Mutating a nanobody against a SigE family sigma factor

Target, a SigE family RNA polymerase sigma factor from Nocardioides: MTRRDERLFVEFVAAHQERLRRAAFLITGDWASADDVTQEALVRLYVAMPRLGDLDSPMAYARRTVVNVAIDAARKRGTRERYEAREPVPPPSPDVAGAYAERTVVVAALEALAPRQRAVVVLRYFEDLSVEQTAQVMGCSPGTVKSQTARGLDTLRHALVEAGWHHEVELEVSE

Starting binder, a nanobody (VHH): QVQLVESGGGLVQPGRSLRLSCAASGYTFSLWGMAWYRQAPGKQRELVASIVGRLGTNYADSVKGRFTISRDNGKNTVYLQMNSLKPEDTAVYYCNVDFGRYWGQGTQVTVSS

Structure prediction before any mutation:
């Protein structure tokens, strides 16, 4: 890693870390996991950055890495939760319990989606990526993105209604 | 580094209107979660209204049809328009962004004759 490469990396982190953390948060469901995912993705970018060259996009690499690491984290949490379903989950601390008890309906509803489908919805509707951009990040066809988006939004809409979302959800499936 | 500043609270008579503002600094608004909560004396904090990306808005039953949440991304500001105010709307109102990550200090709203 040259001094130039290190300077570009520091500038990238300053400019983009929070956007990456938010995407990680919506996929994993909690900020502690999102921080871990983002840190892992940035470490991988740091190692890869000298090899990307001028034609590659550090943001595209970082976003793909965040999504993949976040999906894996969400899958491992799902496996752990099934194993631990026999025992009560301890409540958060009193300060966190206040925020957790008022946890947004949307975050809980996103957890109804399978992790990979959740990532597609997050990229399409929270990151405003196109179908083509989402397909590139997910490593699948645009057709798969369209079908996963439609199914994911349908599941999300039902979960929002069950959780007390009172307004009609306006979701666009185009692009 | 993120700061949320609420304003627009005050003392008003029943049936009047107020508009609350929440200006963010150190944080660029996006299509993410923004919400207003309130806490009346002796009661727990409750969600009043939320807006999340392109998913739309949600309101507590007690304010539905009277309150409207909105945002101005250019000004990094979220609003709560409160119409037809009732004494039971008396509370400290809190702004929240990033799904509970950042909170403002609150602004008092008092509705009394």
């Amino acid at each position: 890693m040259t001094r130039r490469d290190e300077r570009l990396f520091v500038e990238f982190v300053a400019a983009h870390q929070e956007r990456l953390r938010r995407a990680a948060f919506l996929i994993t469901g909690d900020w502690a996991s999102a921080d871990d995912v983002t840190q892992e993705a940035l470490v991988r970018l740091y190692v890869a950055m000298p090899r990307l060259g001028d034609l590659d996009s550090p943001m595209a690499y970082a976003r793909r890495t965040v999504v993949n690491v976040a999906i894996d984290a969400a899958r491992k949490r799902g496996t752990r939760e099934r194993y631990e379903a026999r025992e009560p989950v301890p409540p958060p601390s009193p300060d966190v319990a206040g925020a957790y008890a008022e946890r947004t309906v949307v975050v809980a509803a996103l957890e109804a989606l399978a992790p990979r489908q959740r990532a597609v919805v997050v990229l399409r509707y929270f990151e405003d990526l196109s179908v083509e951009q989402t397909a590139q990040v997910m490593g699948c066809s645009p057709g798969t993105v369209k079908s996963q988006t439609a199914r994911g939004l349908d599941t999300l809409r039902h979960a929002l209604v069950e959780a007390g979302w009172h307004h009609e959800v306006e979701l666009e499936v185009s692009e | 580094q993120v700061q949320l500043v609420e304003s627009g609270g005050g003392l008003v008579q029943p049936g009047r209107s107020l508009r609350l503002s929440c200006a963010a600094s150190g944080y660029t608004f996006s299509l993410w979660g923004m919400a207003w909560y309130r806490q009346a004396p002796g009661k727990q904090r409750e969600l009043v209204a939320s807006i999340v990306g392109r998913l739309g808005t949600n309101y507590a039953d007690s304010v539905k049809g009277r309150f409207t949440i909105s945002r101005d991304n250019g000004k990094n500001t979220v609003y709560l328009q409160m119409n037809s105010l009732k004494p039971e709307d008396t509370a400290v109102y809190y702004c929240n962004v990033d799904f509970g990550r950042y909170w403002g200090q609150g602004t008092q709203v008092t509705v009394s004759s």

The site combines a helical surface around target Arg22, Leu26 and Trp31, a region around Val106 and Phe126, and a strand containing Trp165. Residues are numbered sequentially along each chain, not by an antibody scheme. Every structure and outcome here is computed, and none is measured. Each step mutates the baseline, the best design so far, and is compared with it.

1. D98K and R101K change CDR3. Binder Asp98 forms a salt bridge with target Arg22, Arg101 forms one with target Glu18, and both rest against target Trp31. Is the variant likely to gain or lose affinity? Result: Likely to lose a great deal, so both mutations are dropped. The model cannot place the variant reliably. Lys98 may be repelled by target Arg22, but Lys101 could share the blame.

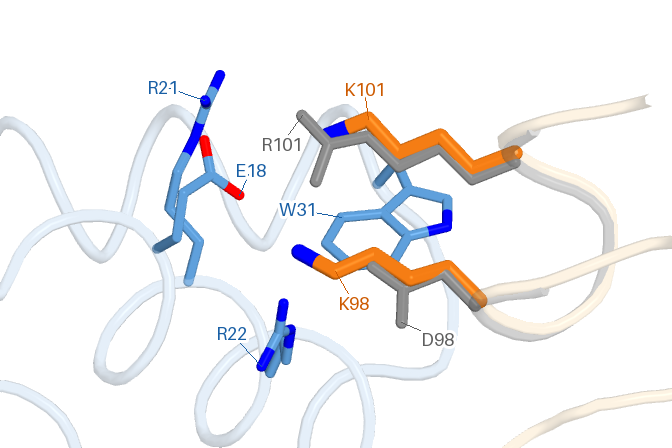
D98K and R101K laid onto the earlier design's pose near target Glu18, Arg21, Arg22 and Trp31, with old side chains gray, new ones orange and target residues blue. Dashes in these pictures mark polar contacts in a single prediction; the discussion ignores those that don't recur across predictions.

2. L31E changes a CDR1 leucine that only grazes target Phe126 and Asp128. L55W changes a CDR2 leucine lying against target Val106, Phe126, Leu156, Val169 and Leu171. Which is predicted to bind more tightly, variant or baseline? Result: The baseline, which stays. The variant's position on the target is uncertain. Tryptophan may crowd the hydrophobic pocket, or glutamate may be repelled by target Asp128.

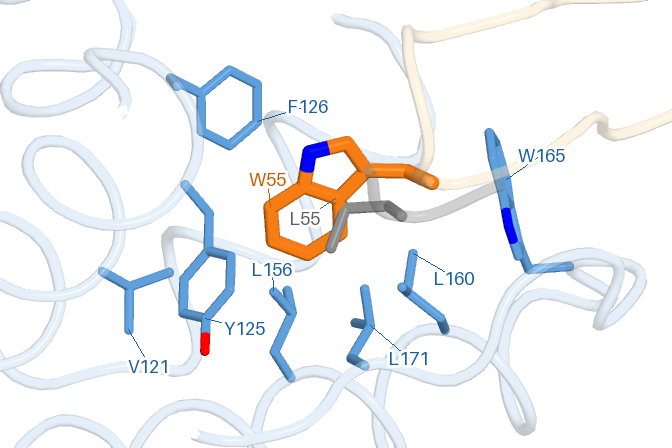
L55W with target Tyr125, Phe126, Leu156 and Leu171.

3. F29S and W32F change CDR1. Binder Phe29 has no consistent contact, while Trp32 leans on target Arg22, Leu26 and Phe126. Is the variant predicted to improve on the baseline? Result: Yes, and it becomes the baseline. Ser29 brushes target Glu18 and Arg22, and Phe32 keeps Arg22 and Leu26. Binder Tyr27 and Tyr37 lose their packing, so the contacts do not explain the gain, and neither mutation can be credited alone.

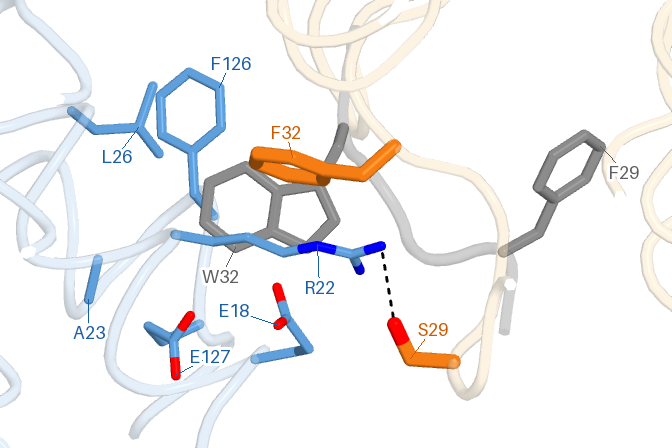
W32F and F29S with target Glu18, Arg22, Leu26 and Phe126.

4. T57N changes a CDR2 threonine that skims target Trp165 and His167. D98F changes an aspartate that now lies near target Glu18, packing against target Trp31 and bonding to it through the backbone. Is the pair expected to improve or spoil binding? Result: To spoil it badly, and the baseline stays. No dependable binding geometry emerges. A bulky ring may not fit at 98, although Asn57 could also contribute.

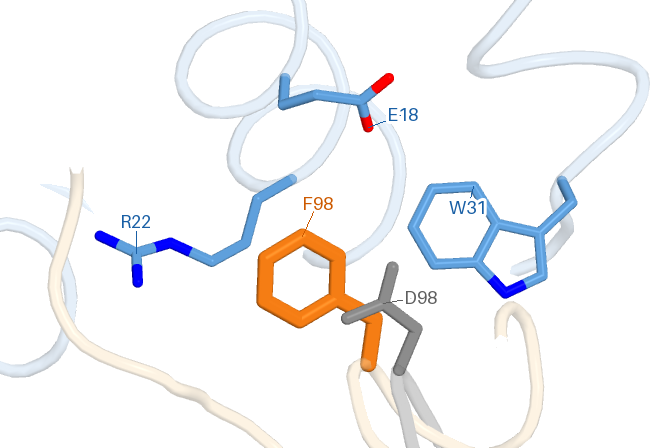
D98F with target Glu18, Arg22 and Trp31.

5. S29R replaces the serine lightly touching target Glu18 and Arg22. R54A replaces a CDR2 arginine that lies against target Tyr125 and forms a salt bridge with target Asp128. Do these mutations weaken the modelled interaction? Result: Yes, greatly, and neither is kept. The variant has no reliable placement. Alanine cannot supply the salt bridge, and Arg29 would bring positive charge near target Arg22; either could account for the loss.

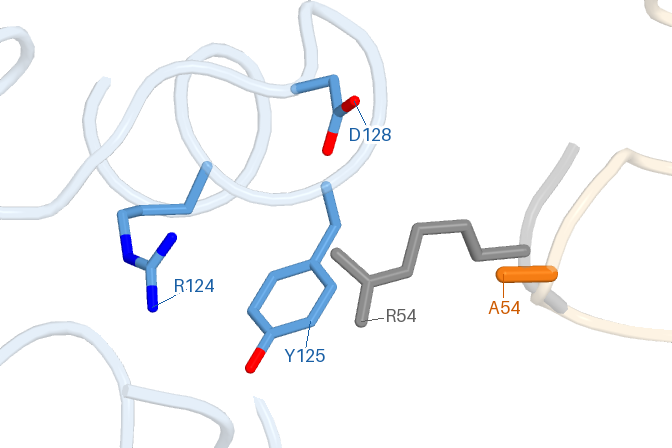
R54A with target Arg124, Tyr125 and Asp128.

6. R101P replaces the CDR3 arginine, which now forms salt bridges with target Glu18 and Asp35 and rests against target Arg21 and Trp31. Does it disrupt the predicted association? Result: Yes, severely, so Arg101 stays. The model again finds no convincing arrangement. Proline removes both the charge and the long side chain, and its restricted backbone may also distort the loop.

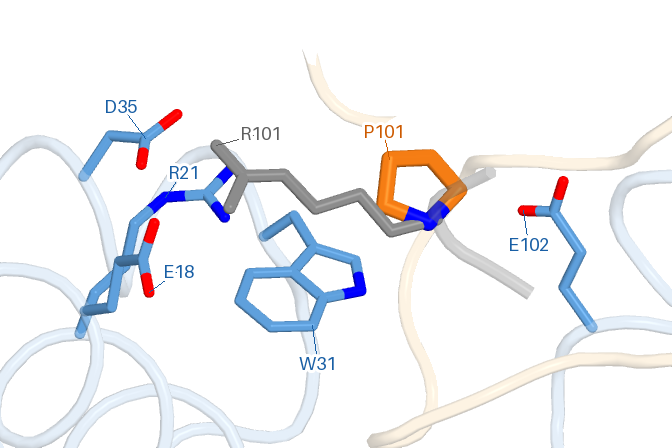
R101P with target Glu18, Arg21, Trp31 and Asp35.

7. N58I changes a CDR2 asparagine that sits against target Trp165 and hydrogen bonds to the backbone of target His166. Is affinity likely to rise or fall? Result: Likely to rise, and Ile58 joins the baseline. It gives up the hydrogen bond but packs against target Leu160 as well as Trp165. The binder shifts: its Phe32, Leu47 and Leu55 reach target Trp31, Trp165 and Tyr125 respectively, while Leu55 leaves target Val169 and Leu171. A branched hydrocarbon probably suits this nonpolar patch better than an amide does.

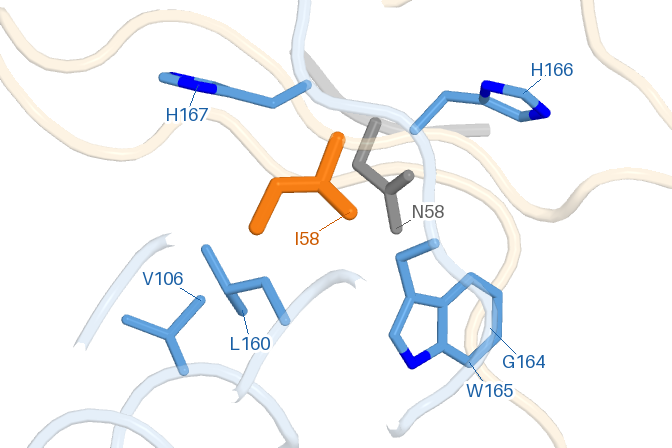
N58I with target Leu160, Trp165 and His166.

8. G53S changes a CDR2 glycine in slight contact with target Phe126, and I58Y replaces the isoleucine against target Leu160 and Trp165. Which should bind more tightly in the model, variant or baseline? Result: The baseline, so it is retained. Ser53 still only grazes target Phe126, while Tyr58 trades target Leu160 for Gly164. The binder moves, gaining some contacts but losing those of Leu47 with target Trp165 and Val52 with target Val106. The ring may fit less well than isoleucine, though serine's part is unresolved.

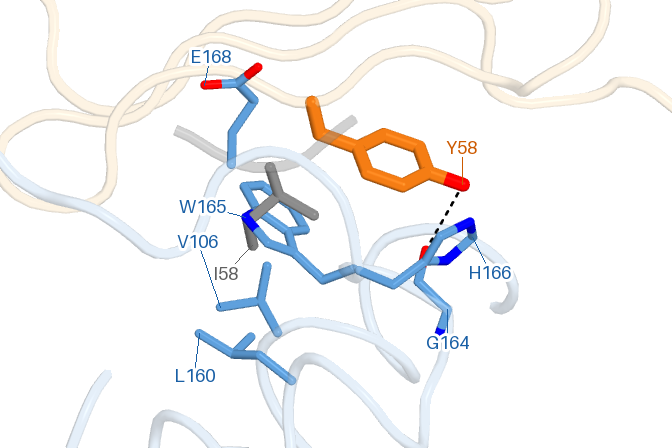
I58Y with target Leu160, Gly164 and Trp165.

9. I58M changes the same isoleucine on target Leu160 and Trp165. F99P changes a CDR3 phenylalanine nestled against target Phe25, Leu26 and Val106. Is this a predicted improvement? Result: No, a step backward, and both are dropped. Met58 keeps only target Trp165. Pro99 holds target Phe25, reaches Thr104 and makes a backbone hydrogen bond to Trp31, but loses Leu26 and Val106. Thinner hydrophobic packing at either position could explain the decline.

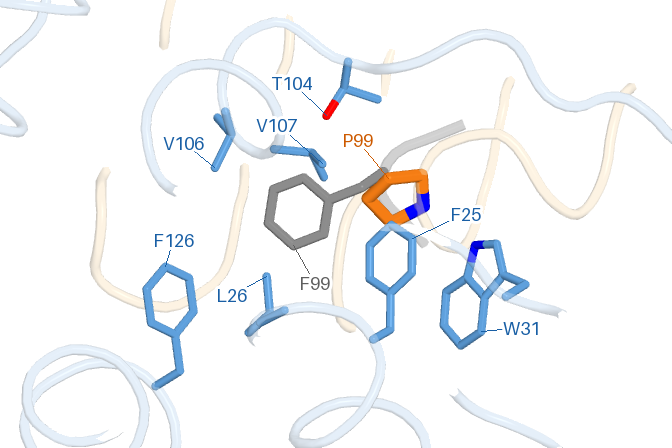
F99P with target Phe25, Leu26, Trp31, Thr104 and Val106.

10. R101F replaces the arginine that pairs with target Glu18, lies near target Arg21 and rests on target Trp31. Is it expected to help or harm binding? Result: To harm it, and arginine stays. Phe101 keeps target Trp31 and adds Ala101, but cannot form a salt bridge. As with proline, the loss suggests that arginine offers this charged surface something nonpolar packing cannot replace.

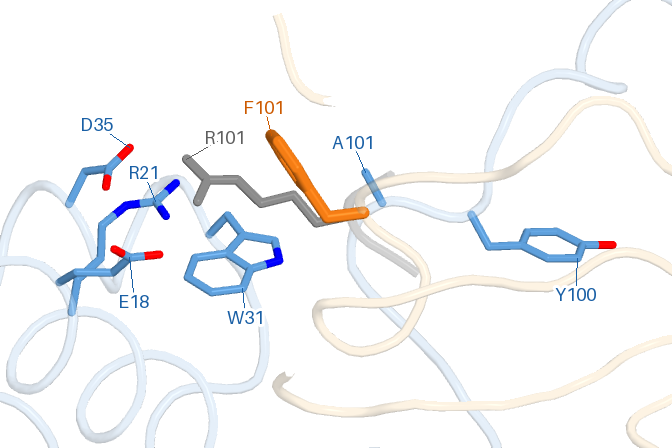
R101F with target Glu18, Arg21, Trp31 and Ala101.

11. F32L changes the ring against target Arg22, Leu26 and Trp31. L55V changes the leucine now among target Tyr125, Phe126, Leu153 and Leu156. Does the pair weaken the computed interaction? Result: Yes, by a wide margin, and the baseline stands. Leu32 retains only target Arg22, and Val55 only Tyr125 and Leu156. Binder Asp98 also loses its backbone bond to target Trp31. Both smaller side chains probably leave hydrophobic space unfilled, but their effects cannot be separated.

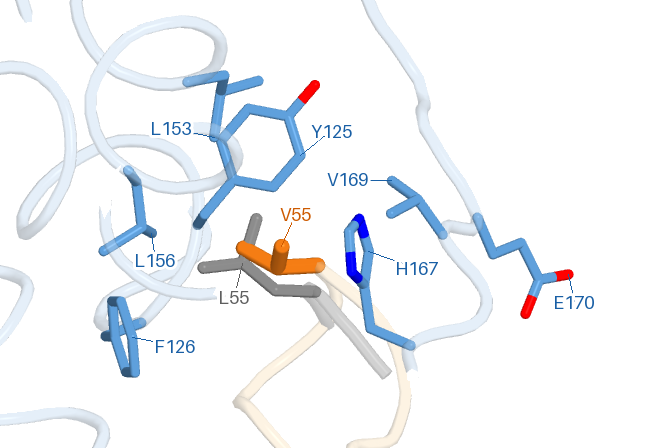
L55V with target Tyr125, Phe126, Leu153 and Leu156.

12. T57K changes a threonine whose backbone now hydrogen bonds to the backbone of target Glu168. Does it disrupt the modelled association? Result: No, association is about the same, and Thr57 is retained. Lys57 makes the same bond and gains no salt bridge. A contact between backbones probably depends little on this side chain.

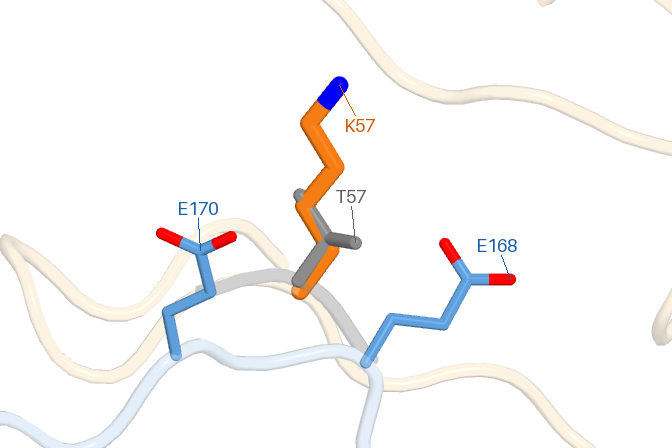
T57K with target Glu168 and Glu170.

13. F32Y adds a hydroxyl to the ring on target Arg22, Leu26 and Trp31. G56L changes a CDR2 glycine that skims target Glu168 and Val169. Is the variant likely to gain or lose affinity? Result: Likely to lose it, so neither is kept. Tyr32 exchanges target Leu26 and Trp31 for Phe126. Leu56 reaches target Leu160, which binder Ile58 loses. New hydrogen bonds elsewhere, including to target Glu102, apparently do not make up for the disturbed packing, and either mutation could be responsible.

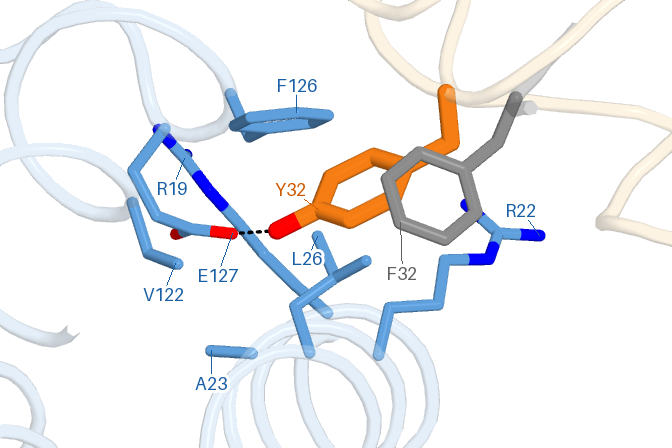
F32Y with target Arg22, Leu26 and Phe126.

14. G56R alone replaces that glycine beside target Glu168 and Val169. Which is predicted to bind more tightly, variant or baseline? Result: The baseline, by far, and it stays. Arg56 packs against target Tyr125 and Leu171 and bonds to the backbone of Glu172. However, the binder shifts, its Arg54 and Leu55 leaving target Tyr125 and its Val52 leaving target Phe126. As with leucine, a large side chain here seems to win contacts at its neighbors' expense.

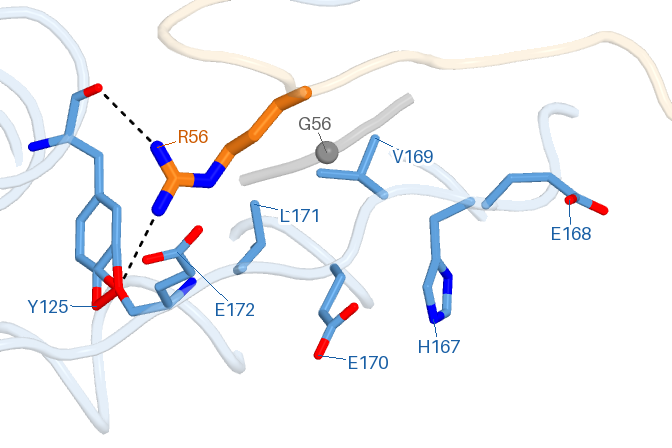
G56R with target Tyr125, Leu171 and Glu172.

15. Y59T changes a CDR2 tyrosine that lies against target Glu168 and makes a backbone-to-backbone hydrogen bond with target His166. Is the variant a predicted improvement? Result: No, it is roughly equal, and the baseline is unchanged. Thr59 keeps the bond and loses the packing, suggesting that the ring contributes little.

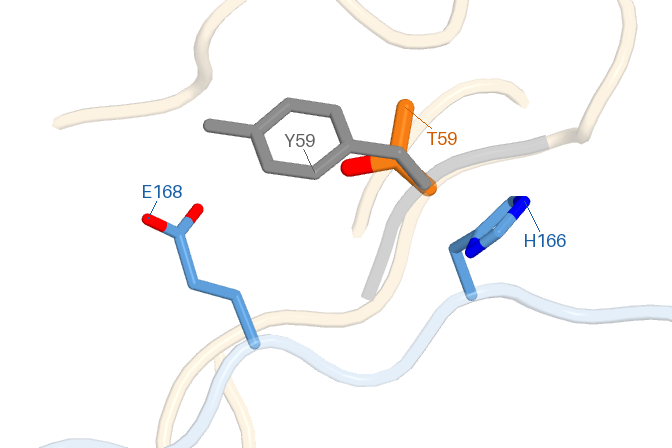
Y59T with target His166 and Glu168.

16. Y59F removes the hydroxyl from that tyrosine beside target His166 and Glu168. F99Y adds one to the ring against target Phe25, Leu26 and Val106. Is the pair expected to improve or spoil binding? Result: To improve it, and both enter the baseline. Phe59 keeps the same contacts, while Tyr99 also reaches target Val107. Binder Leu55 loses target Phe126, and Lys64 loses a hydrogen bond to target His166. Fuller packing at 99 is a plausible cause, but neither mutation is tested alone.

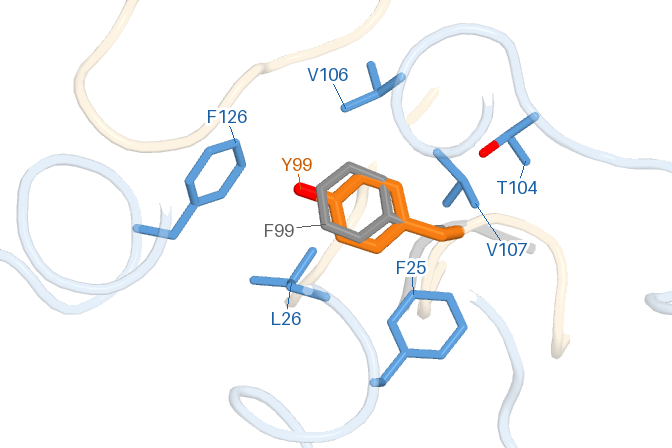
F99Y with target Phe25, Leu26, Val106 and Val107.

17. F32W restores the starting tryptophan where phenylalanine now touches target Arg22, Phe25, Leu26 and Trp31. Does it weaken the predicted interaction? Result: No, the interaction is essentially unaffected, and Phe32 stays. Trp32 touches the same residues. Elsewhere, binder Arg45 gains a salt bridge with target Glu102, and Leu55 and Tyr99 reach target Phe126, while Asp98 loses its backbone bond to target Trp31. Either ring appears to cover this patch adequately.

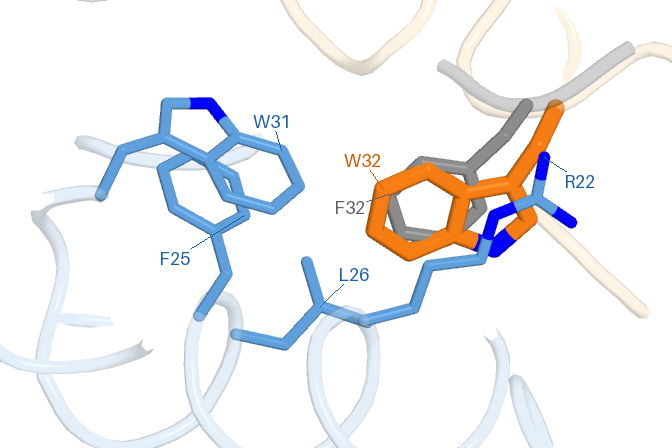
F32W with target Arg22, Phe25, Leu26 and Trp31.

The best design comes from step 16 and carries F29S, W32F, N58I, Y59F and F99Y. It is predicted to bind far better than the starting nanobody, with a confidently modelled interface.

Final sequence: QVQLVESGGGLVQPGRSLRLSCAASGYTSSLFGMAWYRQAPGKQRELVASIVGRLGTIFADSVKGRFTISRDNGKNTVYLQMNSLKPEDTAVYYCNVDYGRYWGQGTQVTVSS

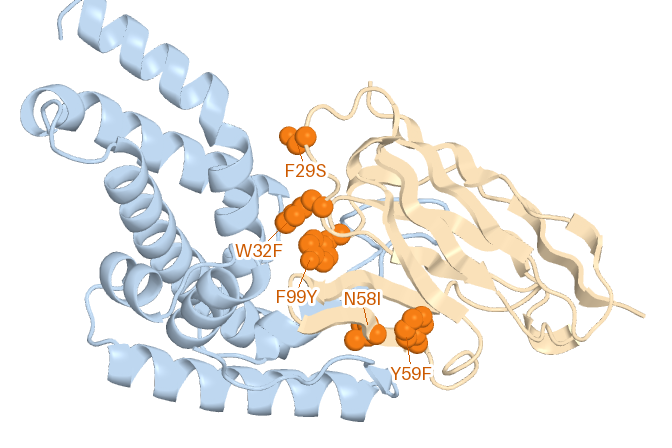
The final complex, with the target pale blue, the binder pale orange and side chains that differ from the start shown as orange spheres.

For this target, the predictions favor well-fitted hydrophobic side chains in two regions. On the helical surface, they favor phenylalanine or tryptophan at binder position 32, over target Arg22, Phe25, Leu26 and Trp31, and an aromatic ring at 99, against target Phe25, Leu26, Val106 and Val107. In CDR2, they favor leucine at 55 near target Tyr125 and Leu153, and isoleucine at 58 against target Leu160, the only gain traced to a single mutation.

Around this core, they favor keeping binder Arg101 and Asp98 at target Trp31, although the final model shows no salt bridge for either, and Arg54 opposite target Asp128. Binder positions 57 and 59 bond to the target through their backbones and tolerate some variation.

They disfavor large side chains at binder position 56 and proline or phenylalanine at 101. Resizing Leu55, shrinking the rings at 32 or 99, and replacing Asp98 or Arg54 also look risky, though that evidence comes only from paired mutations.